The surface covered by this binder lay on a MarR family transcriptional regulator from Bacillota. It took in parts of several helices, a few strand residues and a long loop toward the C-terminus, with a mix of hydrophobic and charged side chains.

Target sequence: MDIYKELFLMQQTYATLFSLANKIQIKGDIYFQSLTSRQYMTMLAIAHLQQDETTLNNIGRKLGTTKQSVKQIISILEHKEFVRIAPSPRDKRAVNVIITETGMQALLESSEKGIYFLADLFAEFTSDELEFMWNLLKKLYRFDGEEQDGFESDGTQEPAENADELQTRVMEEFERRRNQSKLGGPNHETKK

Starting design, a 64-residue minibinder with two helices: MSSSKPSSFFFFVILKIINKFARQIKELKDSDDDDDDDSEVVAEQIEYFARILKVAQKYLRRHQ

Structure prediction before any mutation:
């Protein structure tokens, strides 16, 4: 095994992950309206946490960033009135971040735009490549020994029993974007 | 070959938010904690979750 080639690949992967995260955030900002990519992911982290556990530390842990970085973003969101801050009943020295009604509307709108962004971002990837990359990212995410696979725990993505027309229309637009990129010109020879 | 439409991540994000708030409302009502003499705080939390749930449900309806 060529140890110099392994080191080169490690260095490239490390540097590329750093710059790629920045590039993706900048590109995503074009898709969102009332939130930047970092603001969107912060709001999403708050929404995924238990209501009484939305402390700055817990938000930071979920985002893979520092409490100080989170505090800066929360200050911006509070100024926009998308969140408010209340004392934590569990810890007198902590605050809980609470999504407002206006913030929830912004989060839902940005989530729809995020679906379309993902279709475009991964336009040149096959399903097999996406699964392979996700497995490699899960492996890397555990580098510090924590039993965590990424932003969310693994889970089955199943439709709600009452899936509605909005879900259908959003997924039709997602599929349109994905198929348009794959086709480069219309070619339907990949029938099963 | 007809296309098959699995559930979307977008829909799960919205439904996870709706389901999380619905579960938090139920947990607050079911916990009926006699050691907790801040029933006004519990009632305010239930009302907050109900308002947020209503925003999410309206968004789903407006986009049909």
């Amino acid at each position: 095994m060529d140890i110099y080639k392994e080191l080169f690949l490690m260095q490239q992967t490390y540097a590329t992950l750093f710059s790629l995260a920045n590039k993706i955030q900048i590109k995503g900002d074009i898709y969102f309206q009332s939130l930047t990519s970092r603001q969107y992911m912060t709001m999403l982290a708050i929404a995924h946490l238990q209501q009484d556990e939305t402390t700055l530390n817990n938000i930071g842990r979920k985002l893979g960033t520092t409490k100080q970085s989170v505090k800066q973003i929360i200050s911006i969101l509070e100024h926009k009135e998308f969140v408010r801050i209340a004392p934590s009943p569990r810890d007198k020295r902590a605050v809980n971040v609470i999504i407002t009604e206006t913030g929830m509307q912004a989060l839902l709108e940005s989530s729809e735009k995020g679906i379309y962004f993902l279709a475009d971002l991964f336009a040149e990837f096959t399903s097999d490549e996406l699964e392979f990359m996700w497995n490699l990212l899960k492996k890397l995410y555990r580098f510090d020994g924590e039993e965590q696979d990424g932003f969310e725990s693994d889970g089955t993505q199943e439709p709600a029993e009452n899936a509605d027309e909005l879900q259908t229309r959003v997924m039709e637009e997602f599929e349109r974007r994905r198929n348009q990129s794959k086709l480069g010109g219309p070619n339907h020879e990949t029938k099963k | 070959m007809s296309s098959s439409k699995p559930s979307s991540f977008f829909f799960f994000v919205i439904l996870k938010i709706i389901n999380k708030f619905a579960r938090q409302i139920k947990e607050l009502k079911d916990s009926d904690d006699d050691d907790d003499d801040d029933s006004e705080v519990v009632a305010e939390q239930i009302e907050y979750f109900a308002r947020i749930l209503k925003v999410a449900q309206k968004y789903l309806r407006r986009h049909q």

All structures here were modelled, and all outcomes were computed from those models rather than measured. Each variant was compared with the parent, meaning the best design up to that point. Substitutions always refer to the binder. The starting design, which had no reliable placement on the target, was the first parent.

Phe21Tyr+His63Asn left the predicted affinity about the same. In the variant's model, Tyr21 on the first helix only grazed target Ala47, Ile99 and Met104, while Asn63 at the end of the second lay against target Arg169. The starting design remained the parent.

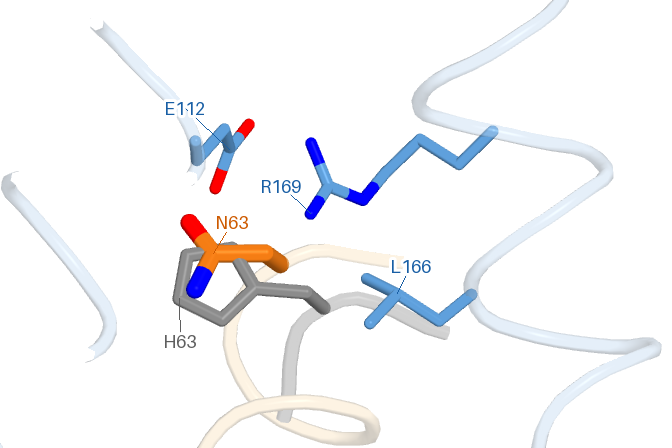
His63Asn near target Glu112, Leu166 and Arg169, with the old side chain in gray, the new one in orange and target residues in blue. Only one of the repeated predictions is pictured each time, with dashes for its possible hydrogen bonds; only those that persist from model to model count as bonds in the text.

Ile14Phe+Gln64Asn came out level with the parent in the prediction. Neither the aromatic ring in the first helix nor the shorter amide at the C-terminus settled the binder into a dependable pose, and the pair was dropped.

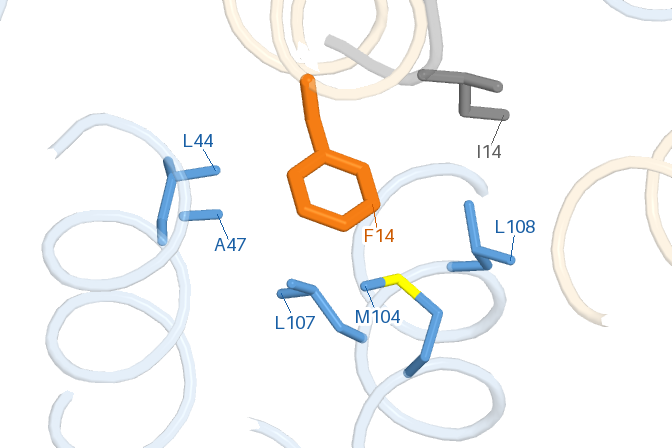
Ile14Phe with target Leu44, Ala47, Met104, Leu107 and Leu108.

Phe11Leu+Lys16Asn also made no real difference in silico. It removed a ring and a positive charge from the first helix, but with placement still uncertain there were no contacts to compare. The parent was unchanged.

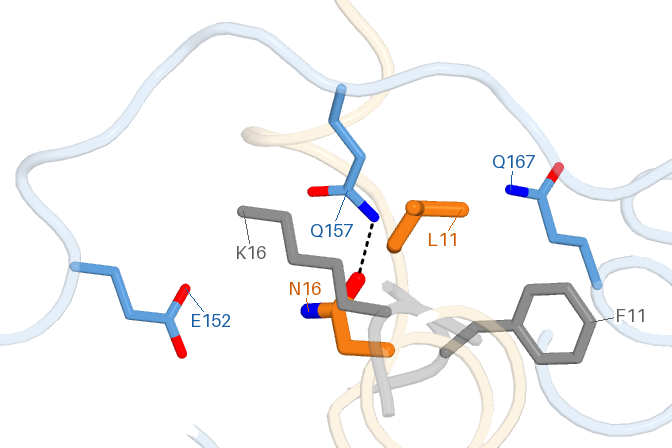
Phe11Leu+Lys16Asn with target Glu152, Gln157 and Gln167, the old binder overlaid on the new pose.

With Met1Ala+Ala56Asp, predicted affinity was lower. Aspartate is a poor helix former and may have unsettled the second helix, though no trustworthy pose was available to support that reading. The variant was discarded.

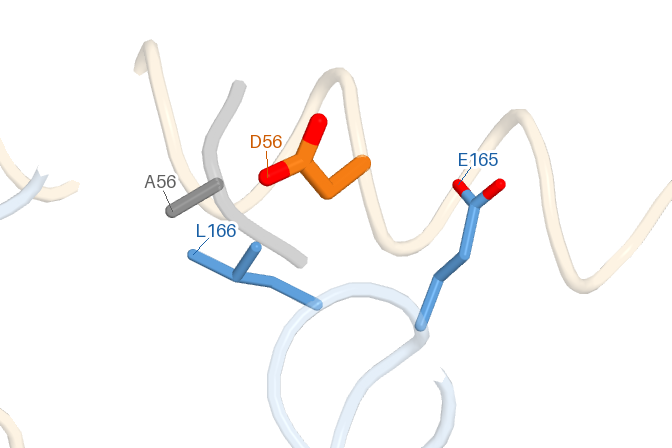
Ala56Asp with target Glu165 and Leu166, the old binder overlaid on the new pose.

Ser7Asn+Tyr48Phe+Arg62Gln+Gln64Phe underperformed in silico and was set aside. It altered both terminal loops and took a hydroxyl and a charge from the second helix. The binder still had no clear position, so contacts could not explain the loss.

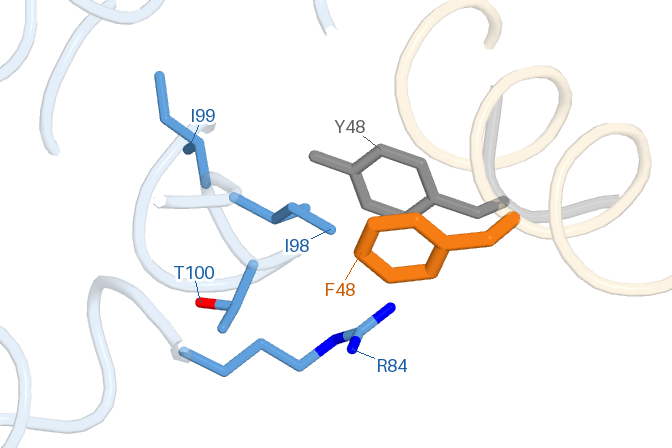
Tyr48Phe with target Arg84, Ile98, Ile99 and Thr100, the old binder overlaid on the new pose.

Lys5Val+Ser7Leu+Gln45Lys+His63Asn came out ahead in the prediction and became the parent. The binder now had a defined pose, yet the new residues did little in it. Leu7 in the N-terminal loop brushed target Gln157, Asn63 brushed target Arg169, and Val5 and Lys45 had no consistent partner. These sparse contacts did not account for the gain.

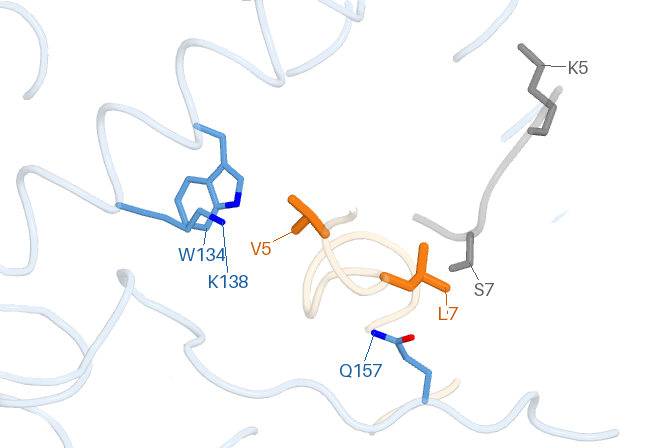
Ser7Leu and Lys5Val with target Trp134, Lys138 and Gln157, the old binder overlaid on the new pose.

For Phe10Leu+Phe12Gln, the predicted affinity was lower. In the parent's first helix, Phe10 had rested on target Tyr40, Met41 and Leu44, and Phe12 on target Gln167. With both rings gone the pose became uncertain, possibly for lack of hydrophobic surface, and the parent was retained.

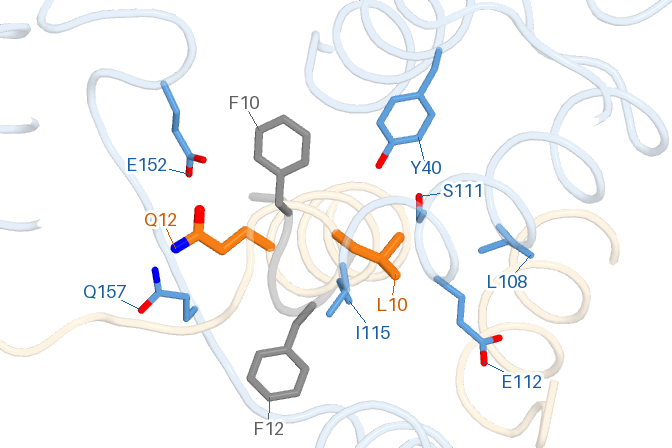
Phe10Leu+Phe12Gln overlaid on the parent's pose, with target Tyr40, Leu108, Ser111, Glu112, Ile115, Glu152 and Gln157.

Phe12Leu+Val55Ile came out behind in the prediction. Phe12 had lain against target Gln167, and Val55 in the second helix against target Glu101, Met104 and Gln105. Both replacements were hydrophobic but differently shaped, and the variant could no longer be placed reliably. Neither was kept.

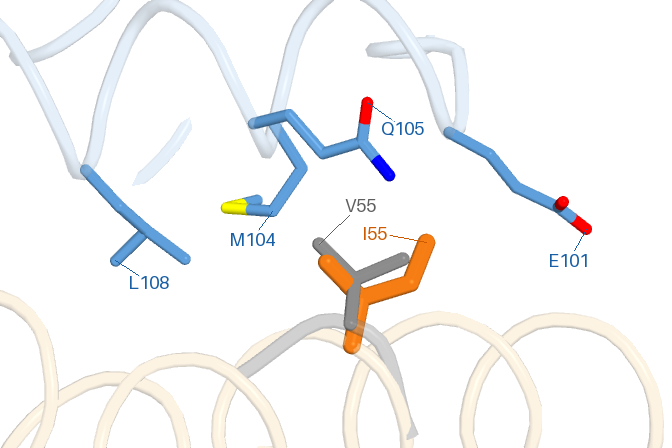
Val55Ile with target Glu101, Met104, Gln105 and Leu108.

Phe12Gln+Leu15Ala outperformed the parent by a wide margin in silico and replaced it. The pose shifted. Where Phe12 had touched target Gln167, Gln12 hydrogen-bonded to target His48 and the backbone of target Gln157, and packed against target Gly155 and Gln157. Leu15 had met target Ala163, whereas the smaller Ala15 sat against target Ala160.

Elsewhere, binder Leu7 formed a backbone-to-backbone hydrogen bond with target Gly155, Ser8 reached target Ile115, and Phe10 left target Tyr40 and gained target Leu108. Binder Val13 lost target Leu44, and Lys20 lost its hydrogen bond to the backbone of target Ala47. A polar amide beside a small side chain plausibly let the helix fit against the target's long loop. Neither substitution was tested alone, however, and Phe12Gln had earlier been part of a losing pair with Phe10Leu.

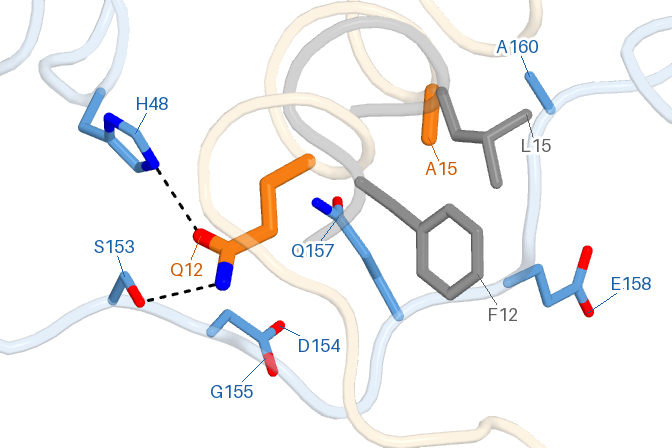
Phe12Gln+Leu15Ala with target His48, Ser153, Asp154, Gly155, Gln157, Glu158 and Ala160.

Predicted affinity was far lower for Leu7Ala+Ile17Thr+Phe21Ile+Phe49Ala, which was rejected. Besides its backbone bond, Leu7 had packed against target Gln157. Ile17 had covered target Met104, and Phe49 and, marginally, Phe21 had touched target Gln51. Every substitution removed nonpolar bulk, and the combined loss probably cost the binder its defined pose.

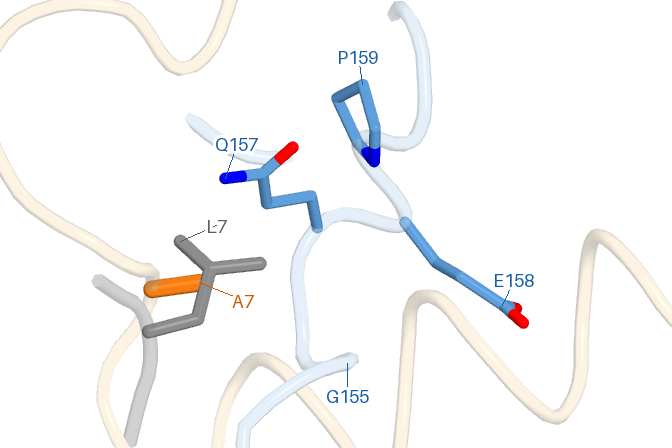
Leu7Ala with target Gly155, Gln157, Glu158 and Pro159.

Met1Ser+Ser4Lys gave a higher predicted affinity and was carried forward. Position 1 had no lasting contact before or after. Ser4 had only skimmed target Thr156 and Gln157, but the longer Lys4 lay against both, and binder Val5 gained a backbone-to-backbone hydrogen bond with target Gln157. Closer pairing of the two loops may have outweighed the lost contact between binder Tyr59 and target Leu166. A positive charge could also suit this acidic region, although Lys4 showed no salt bridge.

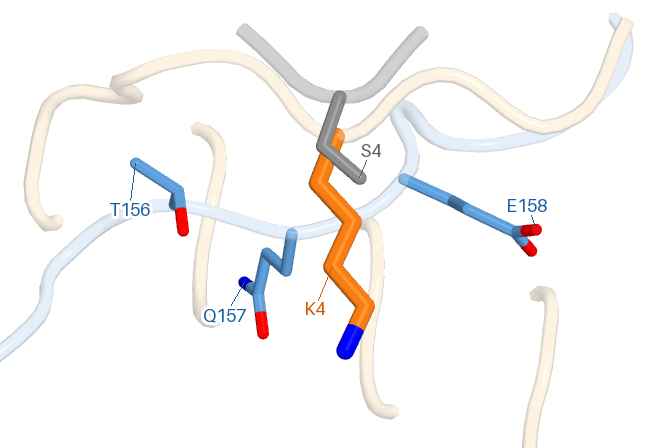
Ser4Lys with target Thr156, Gln157 and Glu158.

Val55Ile+Gln64Glu fell far behind in the prediction and was not kept. Of Val55's partners, target Glu101, Met104 and Gln105, Ile55 retained only Gln105, suggesting that the extra carbon fitted poorly. Gln64 had hydrogen-bonded to target Glu165, whereas Glu64 found no stable partner, perhaps because the like charges repelled.

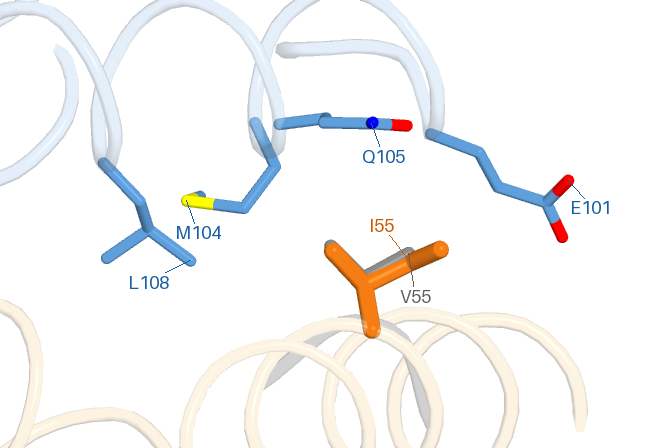
Val55Ile with target Glu101, Met104, Gln105 and Leu108.

Phe9His+Gln64Leu underperformed heavily in silico, leaving the parent in place. Phe9 in the first helix had nestled among target Leu44, His48, Phe151 and Glu152. The smaller, more polar His9 made only a glancing contact with Glu152, which suggested that this site favored a hydrophobic ring. Leu64 gave up the hydrogen bond to target Glu165 and scarcely reached target Arg169. Binder Tyr59 regained target Leu166, but that did not compensate.

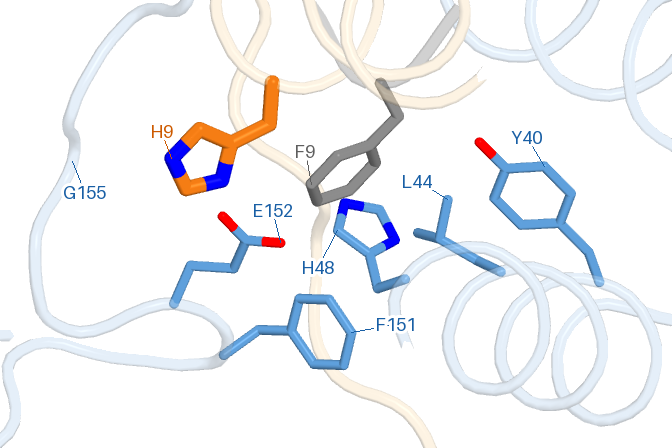
Phe9His with target Tyr40, Leu44, His48, Phe151, Glu152 and Gly155.

With Phe11Leu+Ile17Leu, predicted affinity was much lower, and the variant was dropped. Phe11 had spanned target Ile115, Gln167, Val170 and Met171, and Ile17 had met target Met104. After the change no dependable pose remained, so size and shape seemed to matter beyond hydrophobicity. Phe11Leu had been in a neutral pair earlier, but that parent had no defined interface to lose.

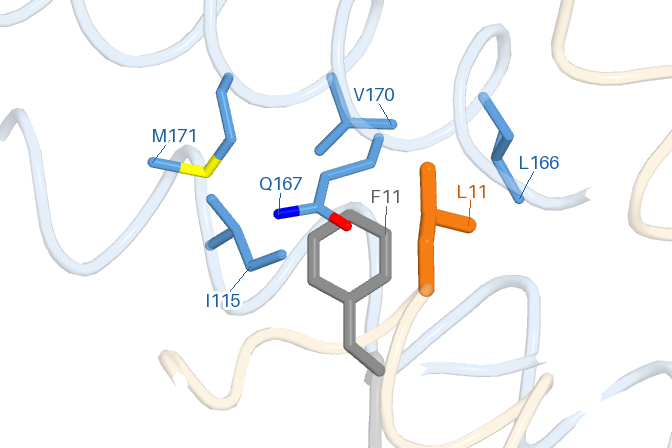
Phe11Leu overlaid on the parent's pose, with target Ile115, Leu166, Gln167, Val170 and Met171.

Phe10Leu+Ile18Leu came out far behind in the prediction and was discarded. Phe10 had sat among target Leu108, Ser111, Glu112, Ile115 and Leu166, and Ile18 against target Ala160 and Glu161. The pose again became uncertain. Both variants carrying Phe10Leu lost, consistent with leucine being too small here, though each had a second substitution.

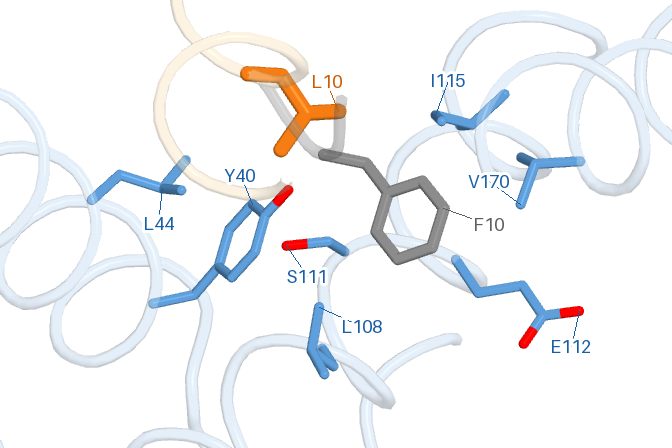
Phe10Leu with target Tyr40, Leu44, Leu108, Ser111, Glu112, Ile115 and Val170.

Leu60Val+Gln64Ala outperformed the parent in silico and was adopted. Near the end of the second helix, Val60 kept Leu60's contact with target Ala163 but not that with target Leu166. Ala64 lay against target Glu165 in place of Gln64's hydrogen bond, and binder Ile18 lost target Glu161. The contacts did not explain the gain, but it indicated that this hydrogen bond was dispensable.

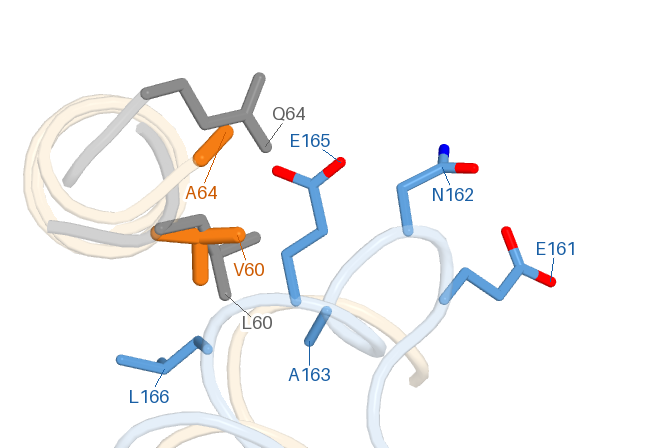
Leu60Val+Gln64Ala with target Glu161, Asn162, Ala163, Glu165 and Leu166.

That variant was the best overall, far ahead of the starting design in the prediction and with a confidently modelled interface. It carried Met1Ser+Ser4Lys+Lys5Val+Ser7Leu+Phe12Gln+Leu15Ala+Gln45Lys+Leu60Val+His63Asn+Gln64Ala.

Final sequence: SSSKVPLSFFFQVIAKIINKFARQIKELKDSDDDDDDDSEVVAEKIEYFARILKVAQKYVRRNA

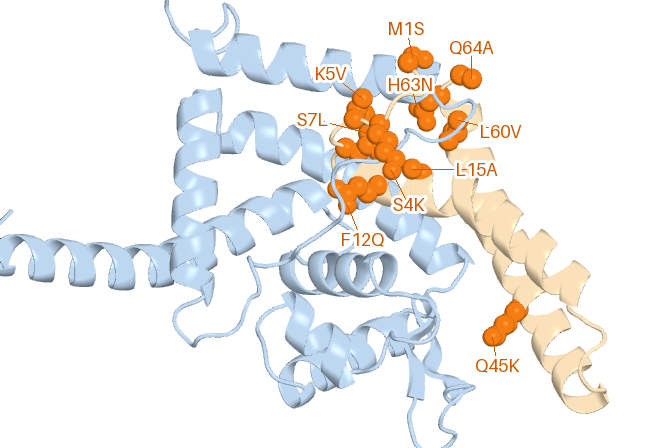
The final complex, with the target in pale blue, the binder in pale orange and side chains that differ from the start as orange spheres.

Taken together, the predictions favored an aromatic core at the start of the first helix: Phe9 against target Leu44, His48 and Phe151, Phe10 against target Leu108 and Ile115, and Phe11 against target Val170 and Met171. Beside it they favored a polar Gln12, finally hydrogen-bonded to target His48 and Ser153, with a small Ala15 against target Ala160. Lys4 packed along the target's long loop, while Val5 and Leu7 paired with it through their backbones.

On the second helix, the models favored a compact Val55, which shared target Met104 with binder Ile17 and Ile52, and small residues at positions 60 and 64. Polar contacts completed the modelled interface, including binder Lys45 with target Asp52, Tyr59 with target Glu112, and Lys16, Asn19 and Tyr48 with the target backbone, though their individual value was not established.

Since substitutions always came in groups, the cautions apply to combinations. The predictions disfavored variants that replaced the core phenylalanines once a pose had formed, enlarged Val55, altered Ile17 or Ile18, trimmed several hydrophobic contacts at once, or put an acidic or bulky hydrophobic residue at position 64.